The target was a taurine dioxygenase from Balneolaceae, or possibly one domain of it.

Target sequence: MEPNNPLIERQLIVDLLYGDENYMKEFAEASVDSFTEFQQHFKEALIKNDEIKLRNAGHKIKPVAQMMNLYHIVEMYEKSKDLIGTNNRDEIKQLIREMDTYCGKLLVELKEFI

Starting minibinder, 84 residues: PSLEELLRAYRRTLRKFRIFLREVIKAYGIESEEELYEVIKNDPNYRAFFSALARVLEVIAEQIDRRLGNGGSLSKKYKKLLKQ

Here is the predicted structure of the unmutated complex.
């Protein structure tokens, strides 16, 4: 895995909000809230084998993730739908760790706009 | 900024705004504009995304309208959207 490659293209956010610092901050704050909630709900759903909670979490995060070109988080979500409810406990645990690592880095990057 | 720069900025932000709205529509199985605005209005984060993008588009559209002398034609639709 390449270290130090940012998950967010910062210029994408600047261009998106026309360089307006207040709108960039508002957008980033909403993003931090959204991905924090997603991280928690994704993990809880997989631990509890709760398919409805998993799909609700994924459906809610996809609009902002797609808008921000965050394709890997969507890919991990799609993989989780194939794994939930299976006997692949080690794969599910690894996916949770991978998502936690990704979201942790993503949240640090988003908070730099605040 | 030149008109060309304004149009480029407008198109960039509009493209992302459309992606956001399309994905909300898909996620919730939305079948009408009224339902779309209700879903967005009832989620504080969706409301923040929508408002930020629509206000940016309004600001850029106002500058385009002034360059073209078109009486606020383009910016009016974002003023309407922000009232939802």

The site was mostly helical, with hydrophobic target residues (L16, L17, Y23, F27, P63, V64, M67) alongside polar ones (D15, K60, N69). The binder met it mainly through helices 1 and 3. All structures and binding outcomes here were computed, and none was measured. Mutations always refer to the binder.

## Trial 1: L6M+E23D+Y28A

L6M+E23D+Y28A sharply decreased predicted affinity relative to the start. The shorter D23 kept target P63 but lost Q66, A28 gave up a faint contact with target K60, and position 6 still only grazed target Y18. Binder R12 also lost its salt bridge to target D15. No single mutation could be blamed.

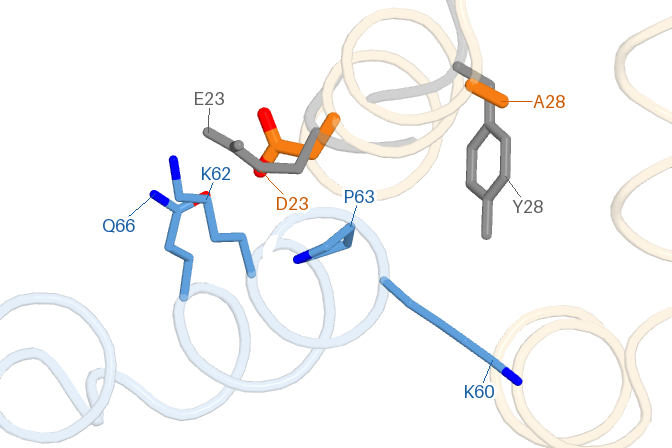
E23D and Y28A near target K60, P63 and Q66, with old side chains gray, new ones orange and target residues blue. Each close-up shows one of several predicted models, with close polar atoms joined by dashes; only those that persist from model to model count as bonds in the text.

## Trial 2: K16R

With K16R, the modelled interaction was favoured, and this became the working design. Like lysine, arginine lay against target L16 and M67 and hydrogen-bonded to N69 and the M67 backbone. Binder F49 gained contact with target M67. The broader guanidinium group may have offered better hydrogen-bond geometry.

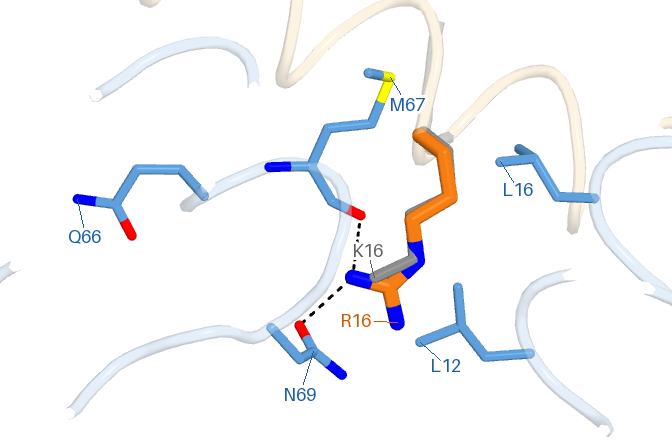
K16R among target L16, M67 and N69.

## Trial 3: A9R+Y46H+F49L

A9R+Y46H+F49L made the predicted hold much looser. L49 kept target F27 and M67 but lost A30, S31 and V64. R9 added a hydrogen bond to target Y18 and H46 kept one to the target K60 backbone, while binder D43 lost its salt bridge. Those losses may have outweighed the gains.

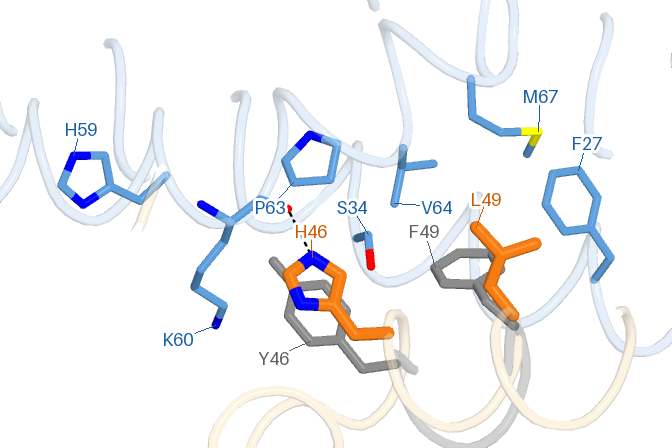
F49L and Y46H with target F27, K60, V64 and M67.

## Trial 4: N45K

N45K roughly matched the working design in predicted affinity and was not kept. Lysine stayed against target A30 and traded a hydrogen bond to S34 for packing against D33 and S34 and a salt bridge to E37, apparently an even exchange.

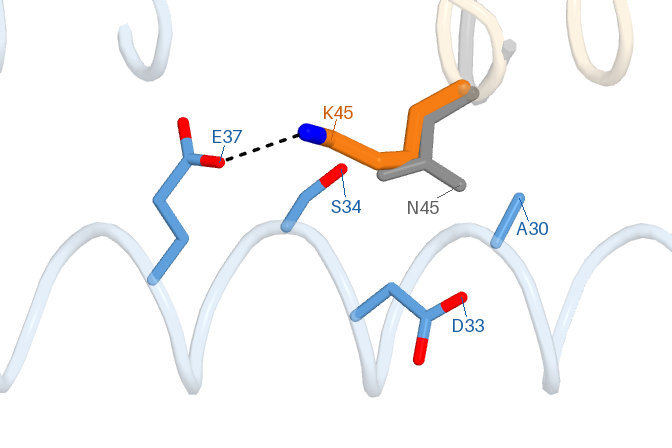
N45K beside target A30, D33, S34 and E37.

## Trial 5: Y46E

Under Y46E, binding was predicted to be disfavoured. Tyrosine had hydrogen-bonded to the backbone of target K60, whereas glutamate hardly reached that residue and formed no salt bridge. A carboxylate probably sat poorly near the target's nonpolar P63 and V64.

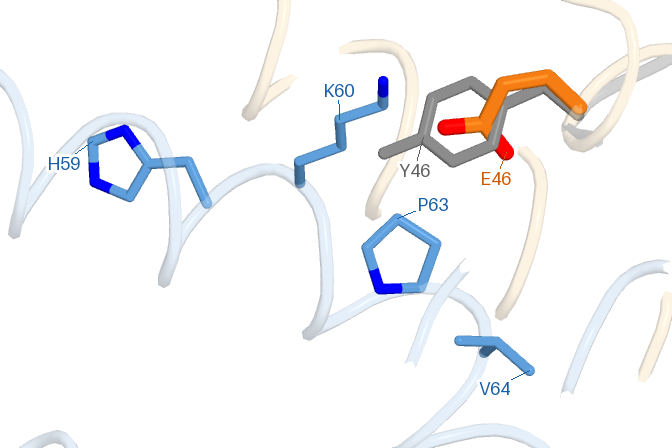
Y46E near target K60, P63 and V64.

## Trial 6: R16F+I19Q+A54I

R16F+I19Q+A54I greatly loosened the computed hold. F16 touched target L12 and L16, but its ring could not replace arginine's hydrogen bonds to target M67 and N69, a plausible cause. Q19 also lost most contact with target Q66, while position 54 stayed off the interface.

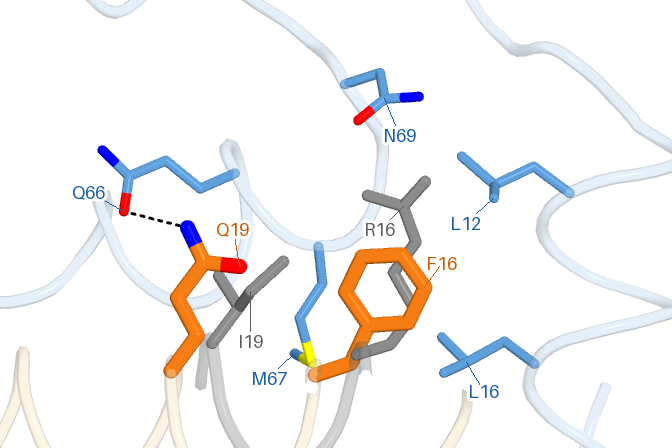
R16F and I19Q with target L16, Q66, M67 and N69.

## Trial 7: F49I+A52I+K77I

F49I+A52I+K77I increased predicted affinity, and all three joined K16R in the working design. Alanine 52 had only brushed the target, whereas isoleucine rested against its Y23, E26 and F27. I49 kept just target F27 and V64, and position 77, on helix 4, made no steady contact. Redistributed hydrophobic packing may have helped, but no mutation was isolated.

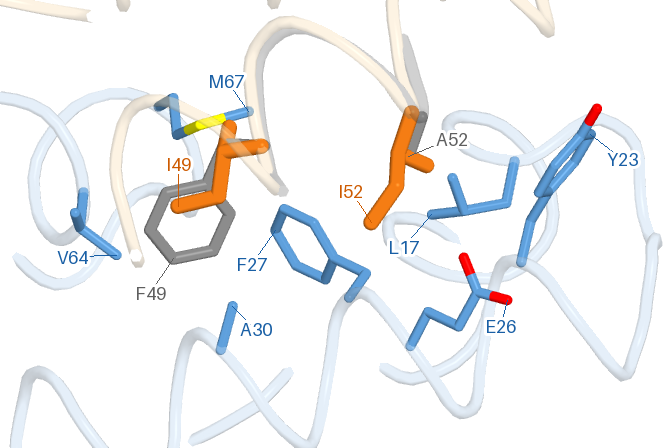
F49I and A52I against target Y23, E26, F27 and V64.

## Trial 8: A48R+I52A+I60V

A48R+I52A+I60V left the modelled interaction essentially unaffected. Unlike alanine, R48 formed salt bridges with target E26, E29 and D33, while A52 surrendered the isoleucine's packing and V60 still met target Y18. The effects may have cancelled, or each may have been small.

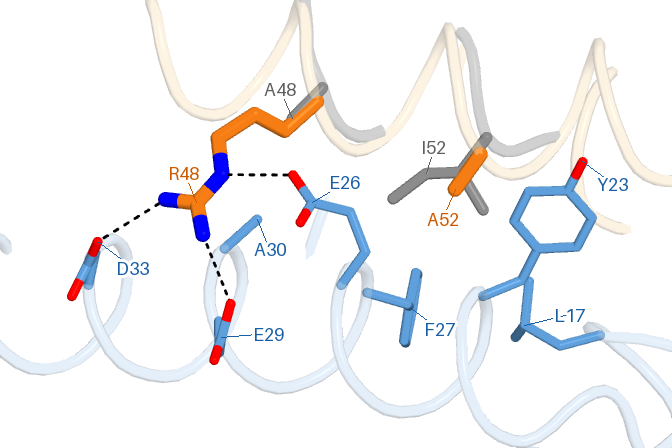
A48R and I52A with target Y23, E26, E29 and D33.

## Trial 9: R12K

R12K made the predicted hold neither tighter nor looser. Lysine preserved both the packing and the salt bridge with target D15, suggesting that either long, positive side chain would serve.

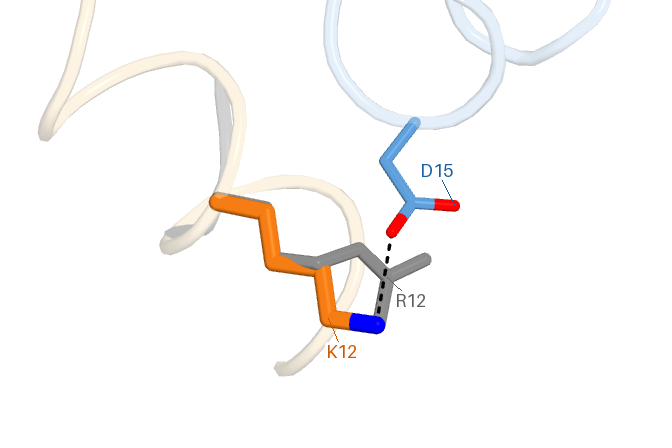
R12K beside target D15.

## Trial 10: R47K+A48R+I60V

With R47K+A48R+I60V, computed affinity stayed about level. Position 47 had no lasting contact, V60 retained target Y18, and R48 bridged to target D33 alone. Even with binder I52 present, the extra charge pair brought no evident benefit, perhaps because water competes well for such groups.

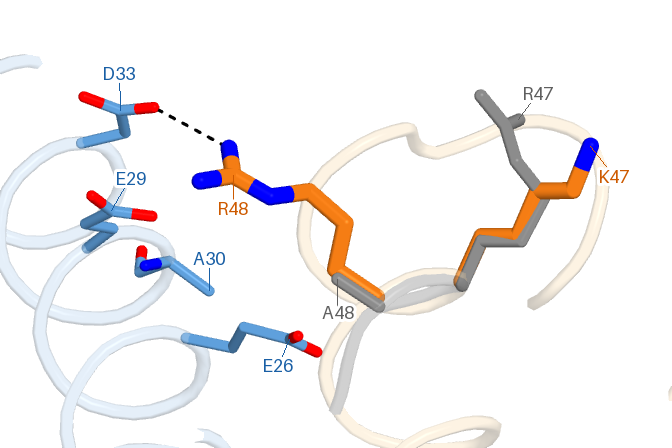
A48R and R47K near target E26, E29, A30 and D33.

## Trial 11: R16I+Y28Q+D43E

R16I+Y28Q+D43E was predicted to disfavour binding. I16 still touched target L16 and M67 but lost both hydrogen bonds. E43 kept the salt bridge to target K60 while approaching the like-charged target E37, and Q28 remained marginal. The missing bonds or the repulsion could have been responsible.

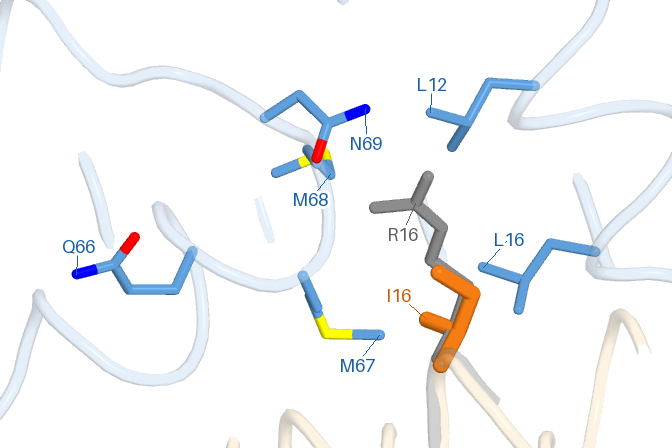
R16I among target L16, M67 and N69.

## Trial 12: V56R

V56R left the expected hold far looser. Valine had nestled against target L17 and Y23, and arginine abandoned both for Y18. On helix 1, binder T13 and R16 also lost hydrogen bonds to the target backbone. A long, charged residue seemingly could not fit this hydrophobic spot without disturbing the wider interface.

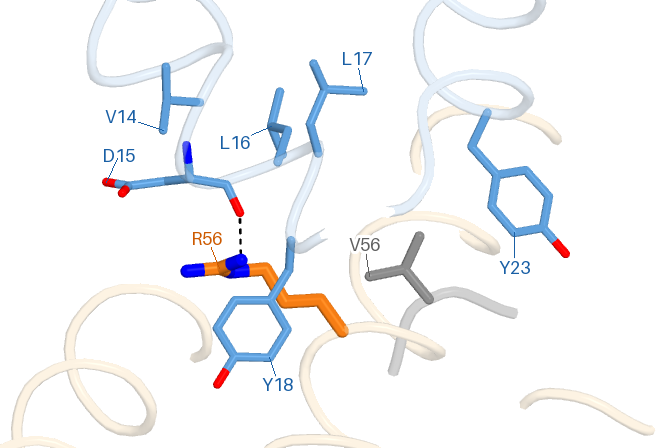
V56R with target L17, Y18 and Y23.

## Trial 13: F20L+E23N+Y46W

F20L+E23N+Y46W lowered predicted affinity steeply. L20 kept target P63 and M67 and added V64, N23 swapped packing for a hydrogen bond at target Q66, and W46 lay against target K60 and P63 without tyrosine's hydrogen bond. These modest changes did not explain so large a drop.

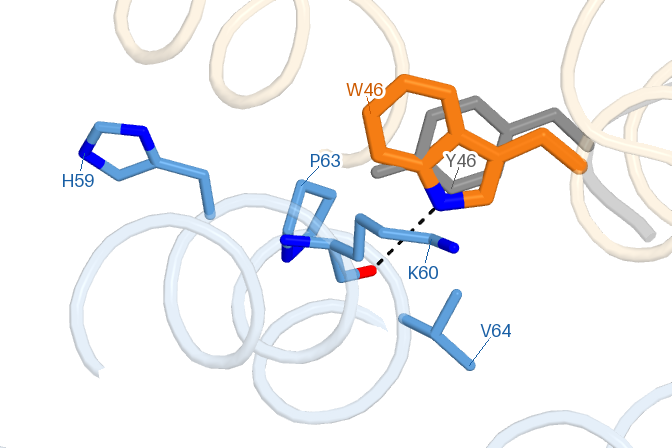
Y46W near target H59, K60 and P63.

## Trial 14: D43H+Y46F+I60V

Under D43H+Y46F+I60V, modelled binding was about unchanged. The salt bridge and hydrogen bond to target K60 both disappeared, but H43 and F46 leaned on that residue, F46 reached target P63, and V60 kept target Y18. Neither polar link appeared essential.

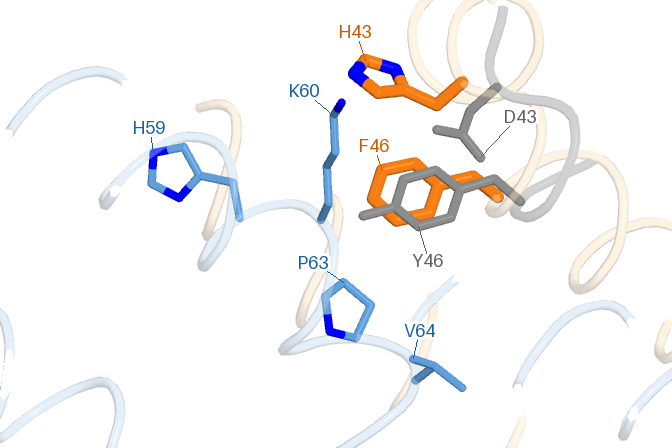
Y46F and D43H with target K60 and P63.

## Trial 15: I19P+E23D+V56K

I19P+E23D+V56K greatly weakened the predicted hold, and the binder adopted a different pose. Positions 19 and 23 lost their target contacts, and K56 left target L17 and Y23 for Y18. Proline may have distorted helix 1, while lysine probably shared arginine's problem at 56.

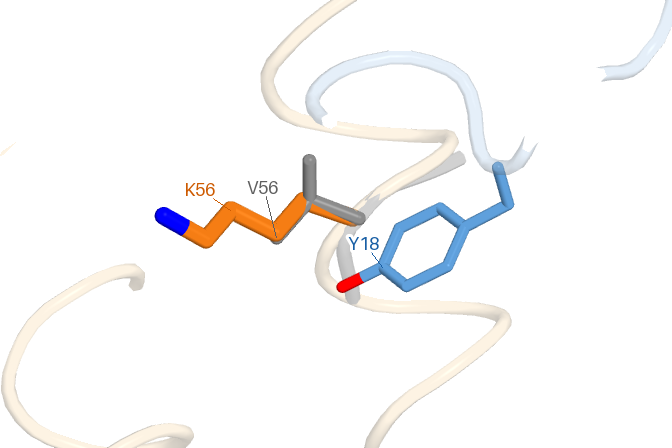
V56K near target Y18, with the old binder laid onto the new pose.

## Trial 16: Y46L

Y46L gave about the same predicted affinity as the working design. Leucine lost the contacts with target K60 and settled against P63. Taken with Y46E, this suggested that nonpolar contact could replace the hydrogen bond, whereas a negative charge could not.

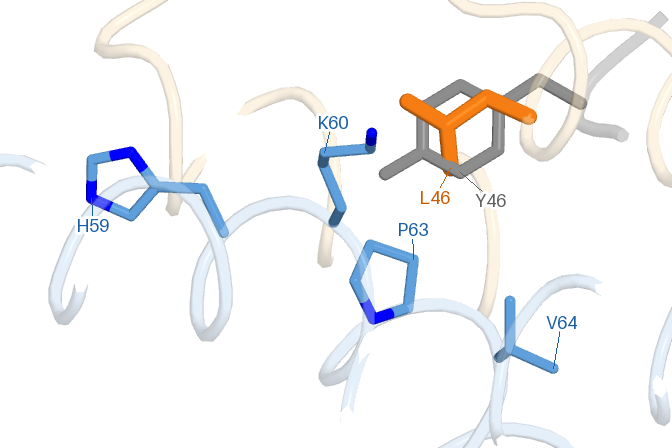
Y46L beside target K60, P63 and V64.

## Trial 17: F20L+D43Q+N45H

F20L+D43Q+N45H strongly disfavoured the computed interaction. Previously, binder F20 had covered target P63 and M67, D43 had paired with target K60, and N45 had touched target A30. The variant could not be placed reliably, so its contacts offered no explanation. F20L, shared with trial 13, was a suspect but was never tested alone.

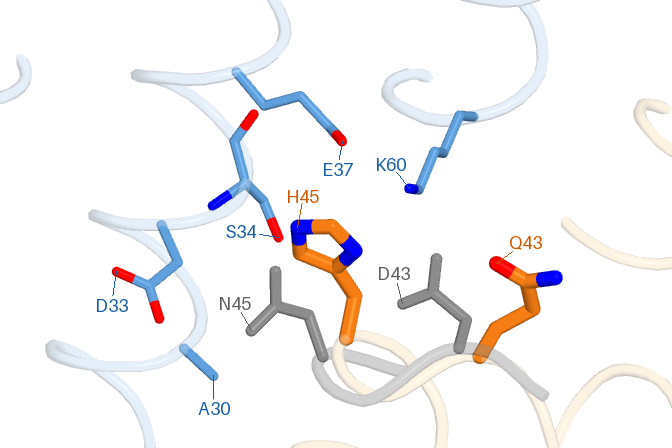
N45H and D43Q near target A30, S34 and K60, with the variant laid onto the earlier design's pose.

## Trial 18: L53V

L53V neither tightened nor loosened the predicted hold appreciably. Valine still reached target L16, and binder I49 picked up target M67, so a smaller hydrophobic residue seemed sufficient.

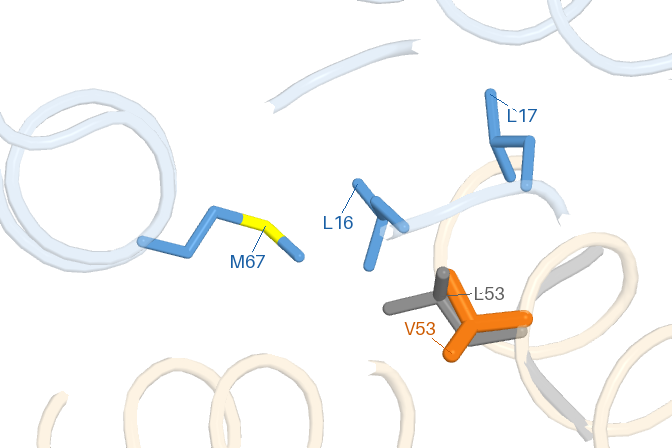
L53V with target L16, L17 and M67.

## Trial 19: R12M+E23D+V56Y

R12M+E23D+V56Y sharply reduced predicted affinity. M12 lost the salt bridge to target D15, and D23 lost target Q66. Y56 retained target L17 and Y23 and added hydrogen bonds to the L17 and Y18 backbone, but binder T13 and I19 lost packing. The weakened helix 1 contacts may have outweighed those additions.

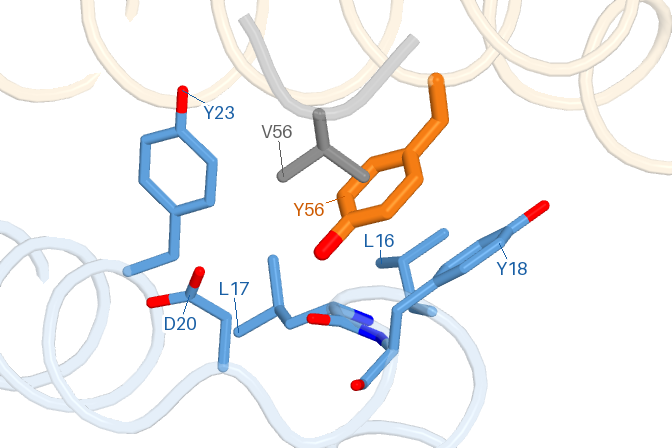
V56Y among target L17, Y18 and Y23.

## The final design and what the target wants

The best design overall came from trial 7 and carried K16R+F49I+A52I+K77I. It was predicted to bind better than the start, with a confidently modelled interface.

Final sequence: PSLEELLRAYRRTLRRFRIFLREVIKAYGIESEEELYEVIKNDPNYRAIFSILARVLEVIAEQIDRRLGNGGSLSKIYKKLLKQ

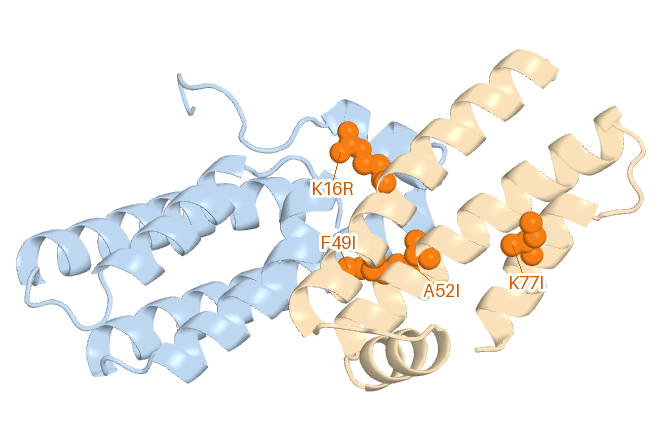
The final complex, with the target pale blue, the binder pale orange and side chains that differ from the start as orange spheres.

On binder helix 1, the predictions favoured arginine at 16, hydrogen-bonding to target M67 and N69, and accepted arginine or lysine at 12, opposite target D15. They also supported keeping binder I19, F20 and E23 over target P63, Q66 and M67, although that evidence came only from combined mutations.

On helix 3, they favoured compact hydrophobic packing: valine at 56 against target L17 and Y23, and isoleucines at 49 and 52 around target F27, which were introduced together with K77I. Position 46 accepted tyrosine, phenylalanine or leucine, and 53 and 60 tolerated valine. Extra salt bridges from 45 or 48 brought no clear gain.

The predictions argued most directly against arginine at 56 and glutamate at 46. Less certainly, they argued against other large residues at 56, nonpolar residues at 16, and shorter side chains at 20 and 23.